# Mutating a helical minibinder against a Caldisphaera CBS-domain protein

A tyrosine on one of the target's helices is the landmark of this site, with hydrophobic side chains and a pair of arginines nearby. The target is a putative signal-transduction protein from Caldisphaera containing cAMP-binding and CBS domains, and the sequence here may be just one domain of it.

Target sequence: MSSVLSMKVSDFMKKAITTFPNVTIAEIAKIMYENRIGSVVITSPDDKVLGIFTERDLTRVVAEGVPLDKHVGDVMTKNPVLITQSEGLSKAISLMYEKNVRHLPVVDNEGKIKGIISVRDLTSILNKLTSLE

Starting design, an 84-residue minibinder: SIARELERLERKANRLIDEADITEEERAESKEIMAELVEAAKKEKDPAKQEALRAAVPYHILALEEGGDEVVQLFRKIRELMNQ

Predicted complex (target, then binder):
Amino acid sequence: MSSVLSMKVSDFMKKAITTFPNVTIAEIAKIMYENRIGSVVITSPDDKVLGIFTERDLTRVVAEGVPLDKHVGDVMTKNPVLITQSEGLSKAISLMYEKNVRHLPVVDNEGKIKGIISVRDLTSILNKLTSLE
Amino acid sequence: SIARELERLERKANRLIDEADITEEERAESKEIMAELVEAAKKEKDPAKQEALRAAVPYHILALEEGGDEVVQLFRKIRELMNQ
């Protein structure tokens, strides 16, 4: 228990799928569907995190009737909660709970995207780690 | 205090367990595991281990909110890990 949750974010993070603010909602939804992922990180050309677009955001924009040809930069969650790759999983969990987010972009010390962690991915990993001695 | 925060989180977790689509036996087991986790976190003296145990409580809340088929299995696995 404690040894798994003491591991670093970099040990569990997955590759973040990224895109730019000028793609449309339709295009980012296609990216999410084709890659079977719950979030896409929006970056500057130099890989700095500008925003995140999640399944929760997609539900919101559809419910609000936002045209799907609008740019994702206009509807994304700006300045999302981030964590650095050297932080522990316990910190990641605390941040996700405190900030009411289910996805957490992982960055290096310069703020450049390195990966992503989600509640769903952590649950899957933890369920598998104890099945095989 | 740490104890008050853990007790508040336990109450939230128990409300989510009450709402989950599980049997009454699984519900009782899940609440028992949550209570054991809270007590272990209160008693732990090693700062790193205490931090990990304390994070496990909000993690269960997040996992319950996701509503996966594996929620009860996750609780059982956490109990196993706590006993090692």
């Amino acid at each position: 228990m404690s040894s798994v949750l003491s591991m670093k974010v970099s040990d569990f993070m997955k590759k973040a799928i990224t895109t730019f603010p000028n793609v449309t909602i339709a295009e980012i939804a296609k990216i999410m569907y084709e890659n079977r992922i719950g979030s896409v990180v929006i970056t500057s050309p130099d890989d700095k995190v500008l925003g995140i677009f999640t399944e929760r955001d997609l539900t919101r924009v559809v419910a609000e009737g936002v045209p799907l040809d609008k740019h994702v930069g206009d509807v994304m969650t700006k300045n999302p909660v981030l964590i650095t790759q050297s932080e522990g999983l316990s910190k990641a969990i605390s941040l996700m709970y405190e900030k009411n987010v289910r996805h957490l972009p992982v960055v290096d010390n310069e703020g450049k995207i390195k990966g992503i962690i989600s509640v769903r991915d952590l649950t899957s990993i933890l369920n598998k780690l104890t099945s095989l001695e | 205090s740490i104890a008050r925060e853990l007790e508040r989180l336990e109450r939230k977790a128990n409300r989510l367990i009450d709402e989950a689509d599980i049997t009454e036996e699984e519900r009782a087991e899940s609440k028992e595991i949550m209570a054991e986790l809270v007590e272990a976190a209160k008693k732990e003296k090693d700062p790193a281990k205490q931090e990990a145990l304390r994070a496990a409580v909000p993690y269960h809340i997040l996992a319950l909110e996701e509503g996966g088929d594996e929620v009860v299995q996750l609780f059982r696995k956490i109990r196993e890990l706590m006993n090692q």

All structures and effects on binding described here are computed predictions, not laboratory measurements.

At the start, the binder's third helix lies across the target's Ile93, Tyr97 and Val119 and reaches Arg102 and Arg120. Its fourth helix meets the target's Met1 and Asn127. Each mutation below is in the binder, and each mutant is compared with the best design so far.

## Pro58 to Tyr

Changing Pro58 to Tyr gives a predicted gain, and the mutation is kept. The proline, in the third helix, rests against the target's Tyr97. Tyrosine holds that contact and also reaches Ser94, while the binder's Lys77 picks up the target's Thr130. The benefit may come from covering more surface, from removing a proline that strains the helix, or from both.

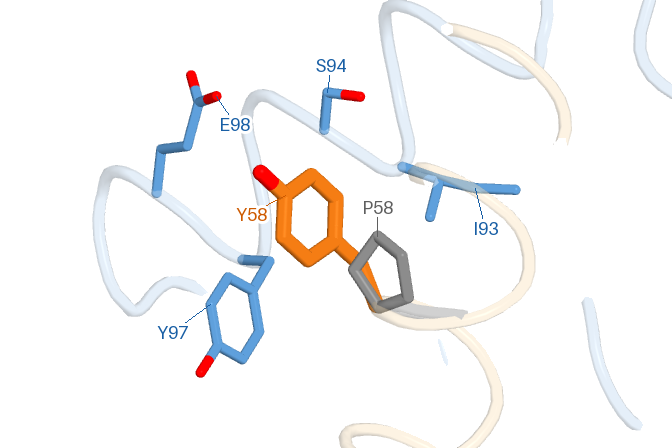
Pro58 to Tyr, with the old side chain in gray, the new one in orange, and the target's Ile93, Ser94, Tyr97 and Glu98 in blue. Each close-up shows one of several predicted models, with close polar atoms joined by dashes; the text counts only contacts that most of the models share.

## Ala63 to Gln

Ala63 to Gln brings a predicted loss, so alanine stays. This third-helix residue only grazes the target's Val119. The mutant cannot be placed reliably on the target, so crowding by the longer side chain is only a guess.

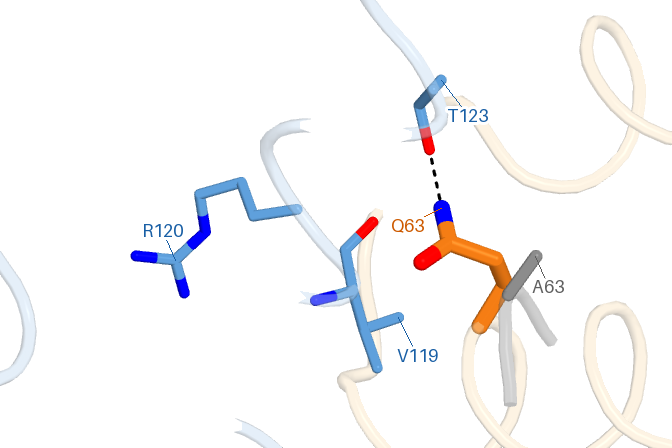
Ala63 to Gln beside the target's Val119, Arg120 and Thr123.

## Tyr59 to Leu

With Tyr59 to Leu there is a large predicted gain, and this becomes the best design so far. The tyrosine touches the target's Ile93, Leu122, Thr123 and Leu126 and hydrogen-bonds to Thr123. Leucine retains only Ile93. However, the binder's Leu74 now meets Thr123, and its Glu70 and Leu74 gain backbone hydrogen bonds with the target's Asn127. The smaller side chain plausibly lets the fourth helix settle closer.

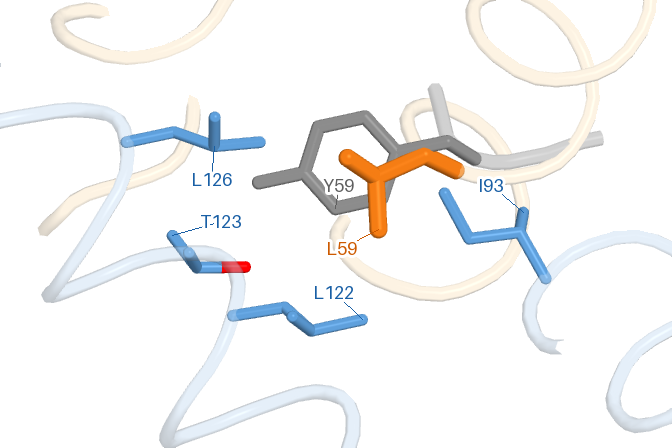
Tyr59 to Leu among the target's Ile93, Leu122, Thr123 and Leu126.

## Gln50 to Arg

Predicted binding is essentially unchanged by Gln50 to Arg, which is not kept. Neither side chain makes a lasting contact with the target from this spot early in the third helix, so the added charge has no obvious partner.

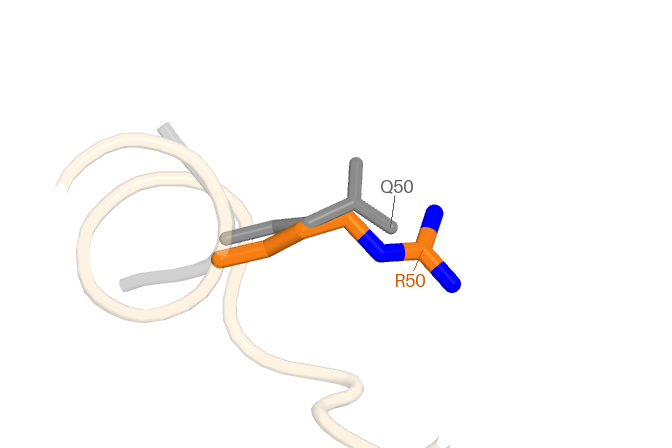
Gln50 to Arg, with no target residue near enough to be drawn.

## Glu51 to Leu

Replacing Glu51 with Leu leads to a predicted loss and is set aside. Both residues lie against the target's Ser90, so the contacts do not explain the difference. Glutamate may simply suit a polar, partly exposed edge better.

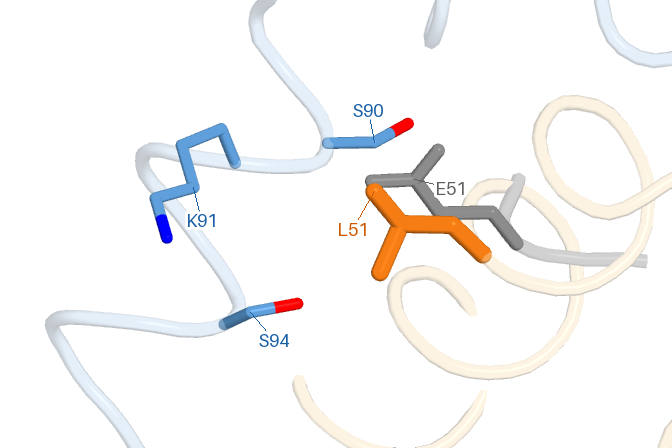
Glu51 to Leu near the target's Ser90, Lys91 and Ser94.

## Leu62 to Val

A large predicted loss follows from Leu62 to Val, and leucine is retained. From the third helix it nestles among the target's Met96, Tyr97 and Val119, whereas the mutant has no dependable modelled position. Valine is shorter and its branching near the backbone suits helices poorly, so it may leave this hydrophobic patch underfilled.

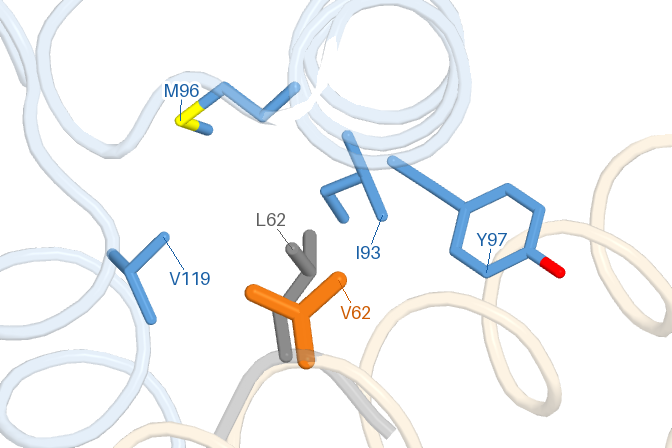
Leu62 to Val facing the target's Ile93, Met96, Tyr97 and Val119.

## Leu81 to Lys

Leu81 to Lys causes a large predicted loss and is dropped. In the fourth helix, leucine lies against the target's Met1, and their backbones share a hydrogen bond. Lysine instead forms a salt bridge with the target's Glu133 and a hydrogen bond to the Thr130 backbone.

Although the binder's Lys77 gains a hydrogen bond to the target's Ser131, the backbone bonds with Asn127 disappear, and binder Leu74 leaves target Leu126. The new polar contacts apparently cannot make up for the arrangement they replace.

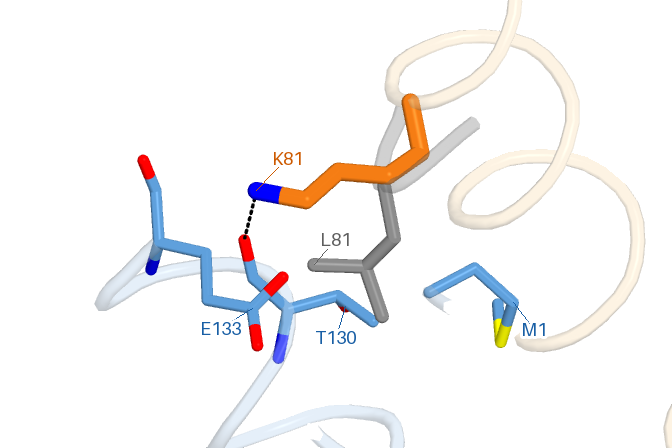
Leu81 to Lys with the target's Met1, Thr130 and Glu133.

## Leu59 to Ala

Trimming Leu59 to Ala produces a large predicted loss, so leucine remains. Alanine still touches the target's Ile93, but the fourth helix gives up its contact with Thr123 and its backbone bonds with Asn127. These are the very interactions that arrived with leucine. Taken with the tyrosine result, this suggests a preference for intermediate size.

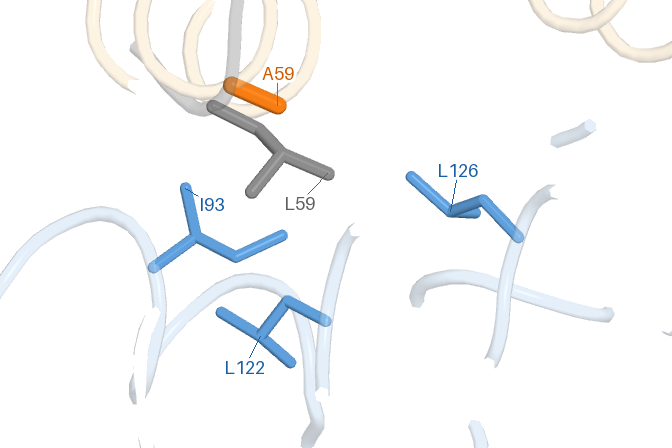
Leu59 to Ala beside the target's Ile93, Leu122 and Leu126.

## Glu66 to Arg

The Glu66 to Arg mutant shows a large predicted loss and is discarded. Glutamate, late in the third helix, forms a salt bridge with the target's Arg102. Arginine loses that pairing and puts its positive charge beside the target's Arg120. Repulsion is a likely cause, and a new contact between binder Lys77 and target Leu129 does not offset it.

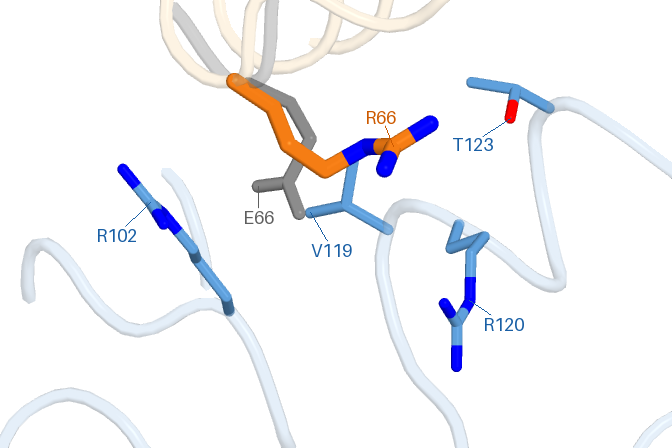
Glu66 to Arg near the target's Arg102, Val119, Arg120 and Thr123.

## His60 to Leu

His60 to Leu yields a large predicted gain and is carried forward. Neither residue holds a consistent contact with the target, so the contacts offer no explanation. Leucine favors helices and might stabilize the third helix or its packing within the binder.

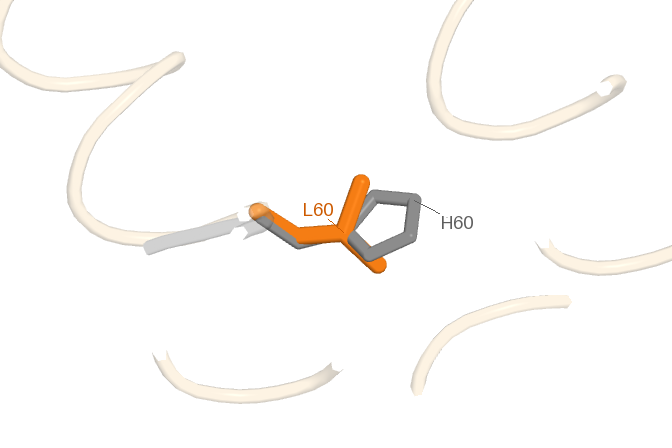
His60 to Leu, with no target residue within drawing distance.

## Ala55 to Trp

Enlarging Ala55 to Trp results in a large predicted loss, and alanine stays. Alanine fits against the target's Ser90 and Ile93. Tryptophan keeps both and adds the target's Val4, which binder Leu81 also reaches.

Elsewhere along the third helix, Ala52 and Ala56 lose the target's Ser2 and Met1, respectively, and Glu65 loses its salt bridge to the target's Arg102. The bulky ring probably shifts how the helix sits.

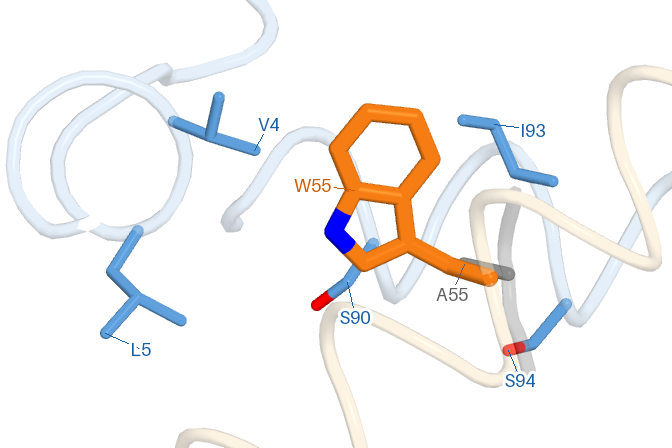
Ala55 to Trp among the target's Val4, Leu5, Ser90, Ile93 and Ser94.

## Ile78 to Val

Ile78 to Val makes little predicted difference and is not adopted. Shortening this fourth-helix residue removes its contact with the target's Met1. The binder's Ala52, Ala56 and Glu65 also lose their links to the target's Ser2, Met1 and Arg102, respectively. Binder Leu53 now touches Met1, which may partly compensate.

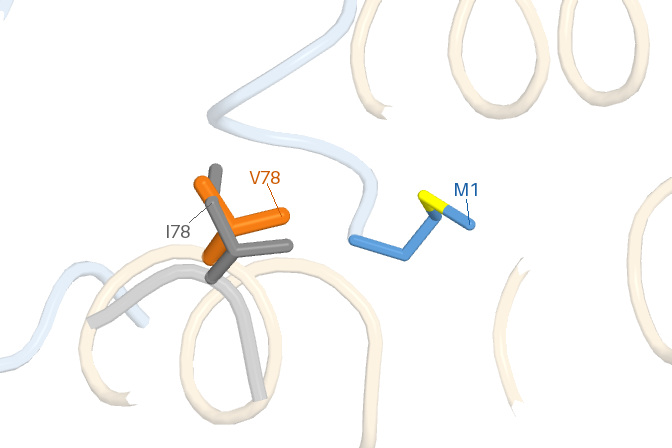
Ile78 to Val next to the target's Met1.

## Glu65 to Gln

The prediction stays about level for Glu65 to Gln, so glutamate remains. Its salt bridge with the target's Arg102 gives way to a glancing contact. That bridge seems dispensable, perhaps because the binder's neighboring Glu66 pairs with the same arginine.

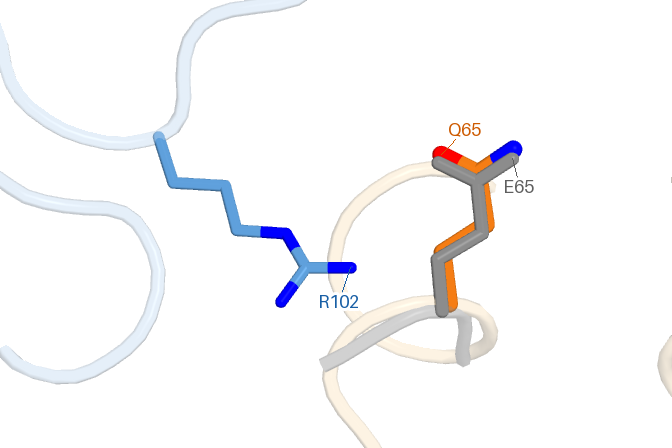
Glu65 to Gln beside the target's Arg102.

## Ala52 to Leu

Neither a gain nor a loss is predicted for Ala52 to Leu, and it is left out. Alanine touches the target's Ser2 and Leu5, while leucine touches Leu5 and Ser6. The target's Met1 trades the binder's Ala56 and Leu81 for Gln84, and the binder's Glu65 loses its salt bridge. This end of the interface appears to tolerate some rearrangement.

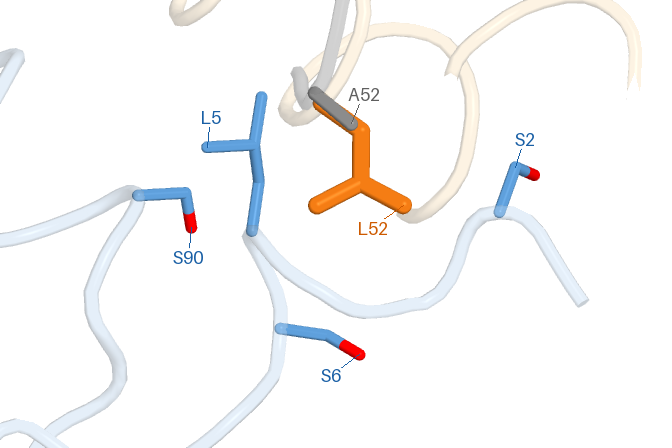
Ala52 to Leu near the target's Ser2, Leu5, Ser6 and Ser90.

## Glu66 to Gln

Glu66 to Gln leaves predicted binding about where it was and is not kept. In the best design so far, glutamate forms salt bridges with the target's Arg102 and Arg120. Glutamine still lies against both, though those bridges and the one from binder Glu65 are gone. The earlier loss with arginine therefore probably owes more to positive charge or bulk than to a missing salt bridge.

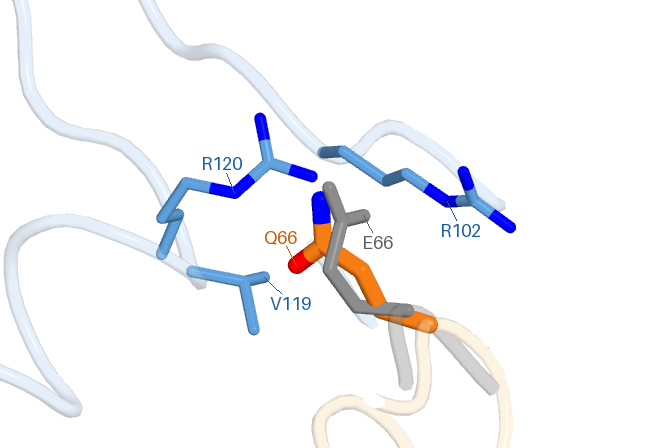
Glu66 to Gln with the target's Arg102, Val119 and Arg120.

## Lys12 to Gln

Swapping Lys12 to Gln has no clear predicted effect, and lysine stays. From the first helix, lysine just brushes the target's Tyr97, whereas glutamine hydrogen-bonds to it. Such a bond may be worth little if it merely replaces one with water.

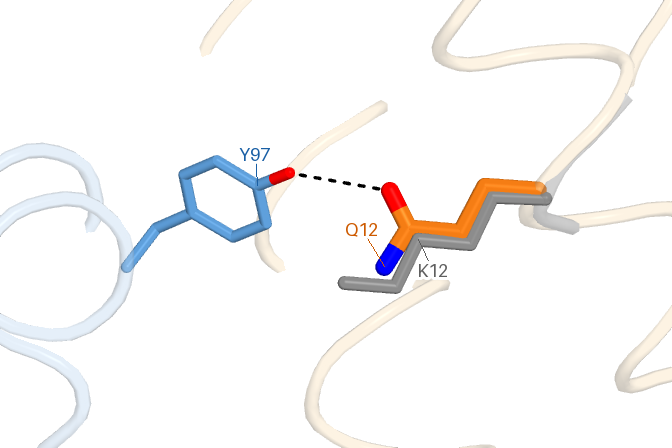
Lys12 to Gln next to the target's Tyr97.

## Leu62 to Phe

For Leu62 to Phe the result is a predicted loss, and the mutation is rejected. The ring keeps leucine's contacts with the target's Met96, Tyr97 and Val119 and adds Arg102. The binder's Leu59 and Leu74 gain contacts with the target's Thr123 and Asn127, respectively, but binder Glu70 loses its backbone bond with Asn127. Since valine also fares worse, shape seems to matter here beyond hydrophobicity alone.

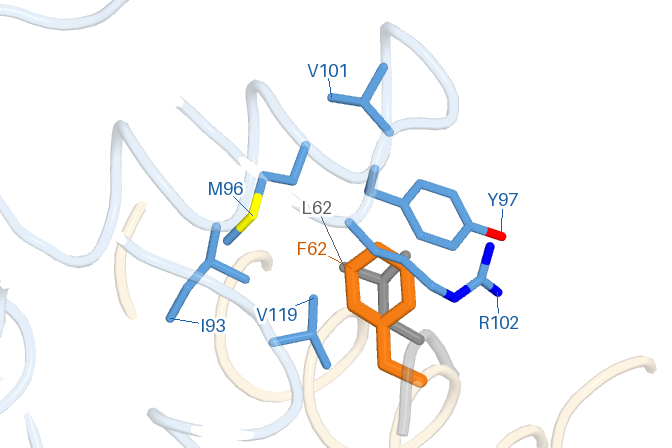
Leu62 to Phe among the target's Met96, Tyr97, Arg102 and Val119.

## Lys77 to Val

Lys77 to Val comes out roughly even in the prediction and is not carried forward. Both fourth-helix residues lean on the target's Leu126 and Asn127. Valine exchanges a hydrogen bond to the target's Leu129 backbone for contact with Thr130, apparently a fair trade.

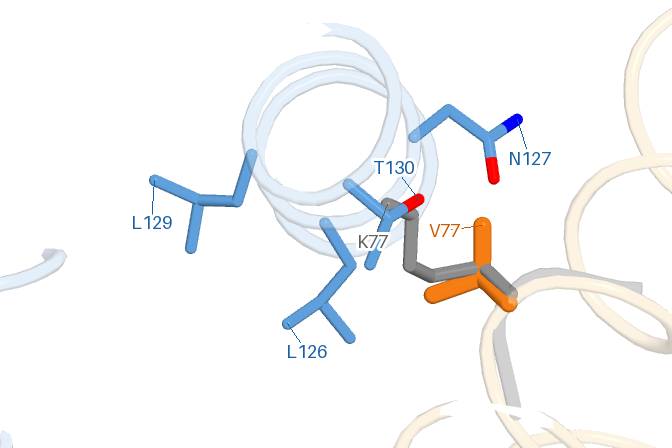
Lys77 to Val near the target's Leu126, Asn127, Leu129 and Thr130.

## What this target wants from a binder

The best design overall combines Pro58 to Tyr, Tyr59 to Leu and His60 to Leu. It shows a large predicted gain over the start, and its interface is modelled with confidence.

Final sequence: SIARELERLERKANRLIDEADITEEERAESKEIMAELVEAAKKEKDPAKQEALRAAVYLLILALEEGGDEVVQLFRKIRELMNQ

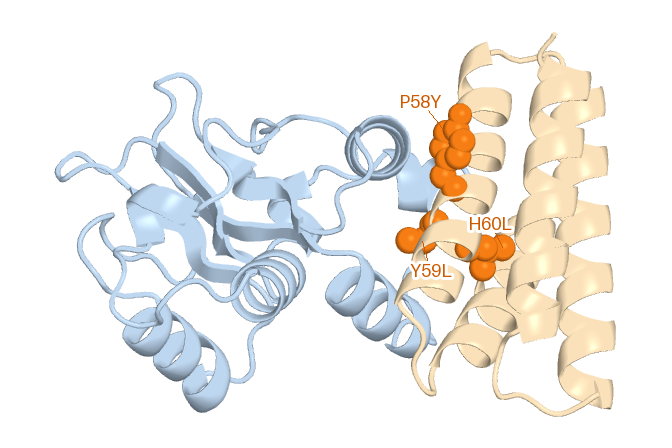
The final complex, with the target in pale blue, the binder in pale orange, and the changed side chains Tyr58, Leu59 and Leu60 as orange spheres.

The predictions favor a third helix with closely fitted side chains. Binder position 55 suits a small alanine against the target's Ser90 and Ile93, and position 58 prefers tyrosine to proline over Ser94 and Tyr97. Leucine beats both the smaller and the larger residues tried at 59, which finally meets the target's Ile93 and Leu122, and at 62, which meets Met96, Tyr97 and Val119. Leucine is also favored over histidine at 60, without steady target contact.

On the fourth helix, the predictions favor a hydrophobic residue at 81 near the target's Met1, along with backbone hydrogen bonds linking binder positions 70 and 74 to the target's Asn127. Facing the target's arginines, either glutamate or glutamine serves at 65 or 66, each tried separately.

The changes predicted to hurt are a positive charge at 66 or 81, a bulky ring at 55, glutamine at 63, leucine at 51, and resizing the leucines at 59 and 62. Extra contacts alone do not ensure a predicted gain, and the favored side chains appear to be those that keep both helices seated on the target.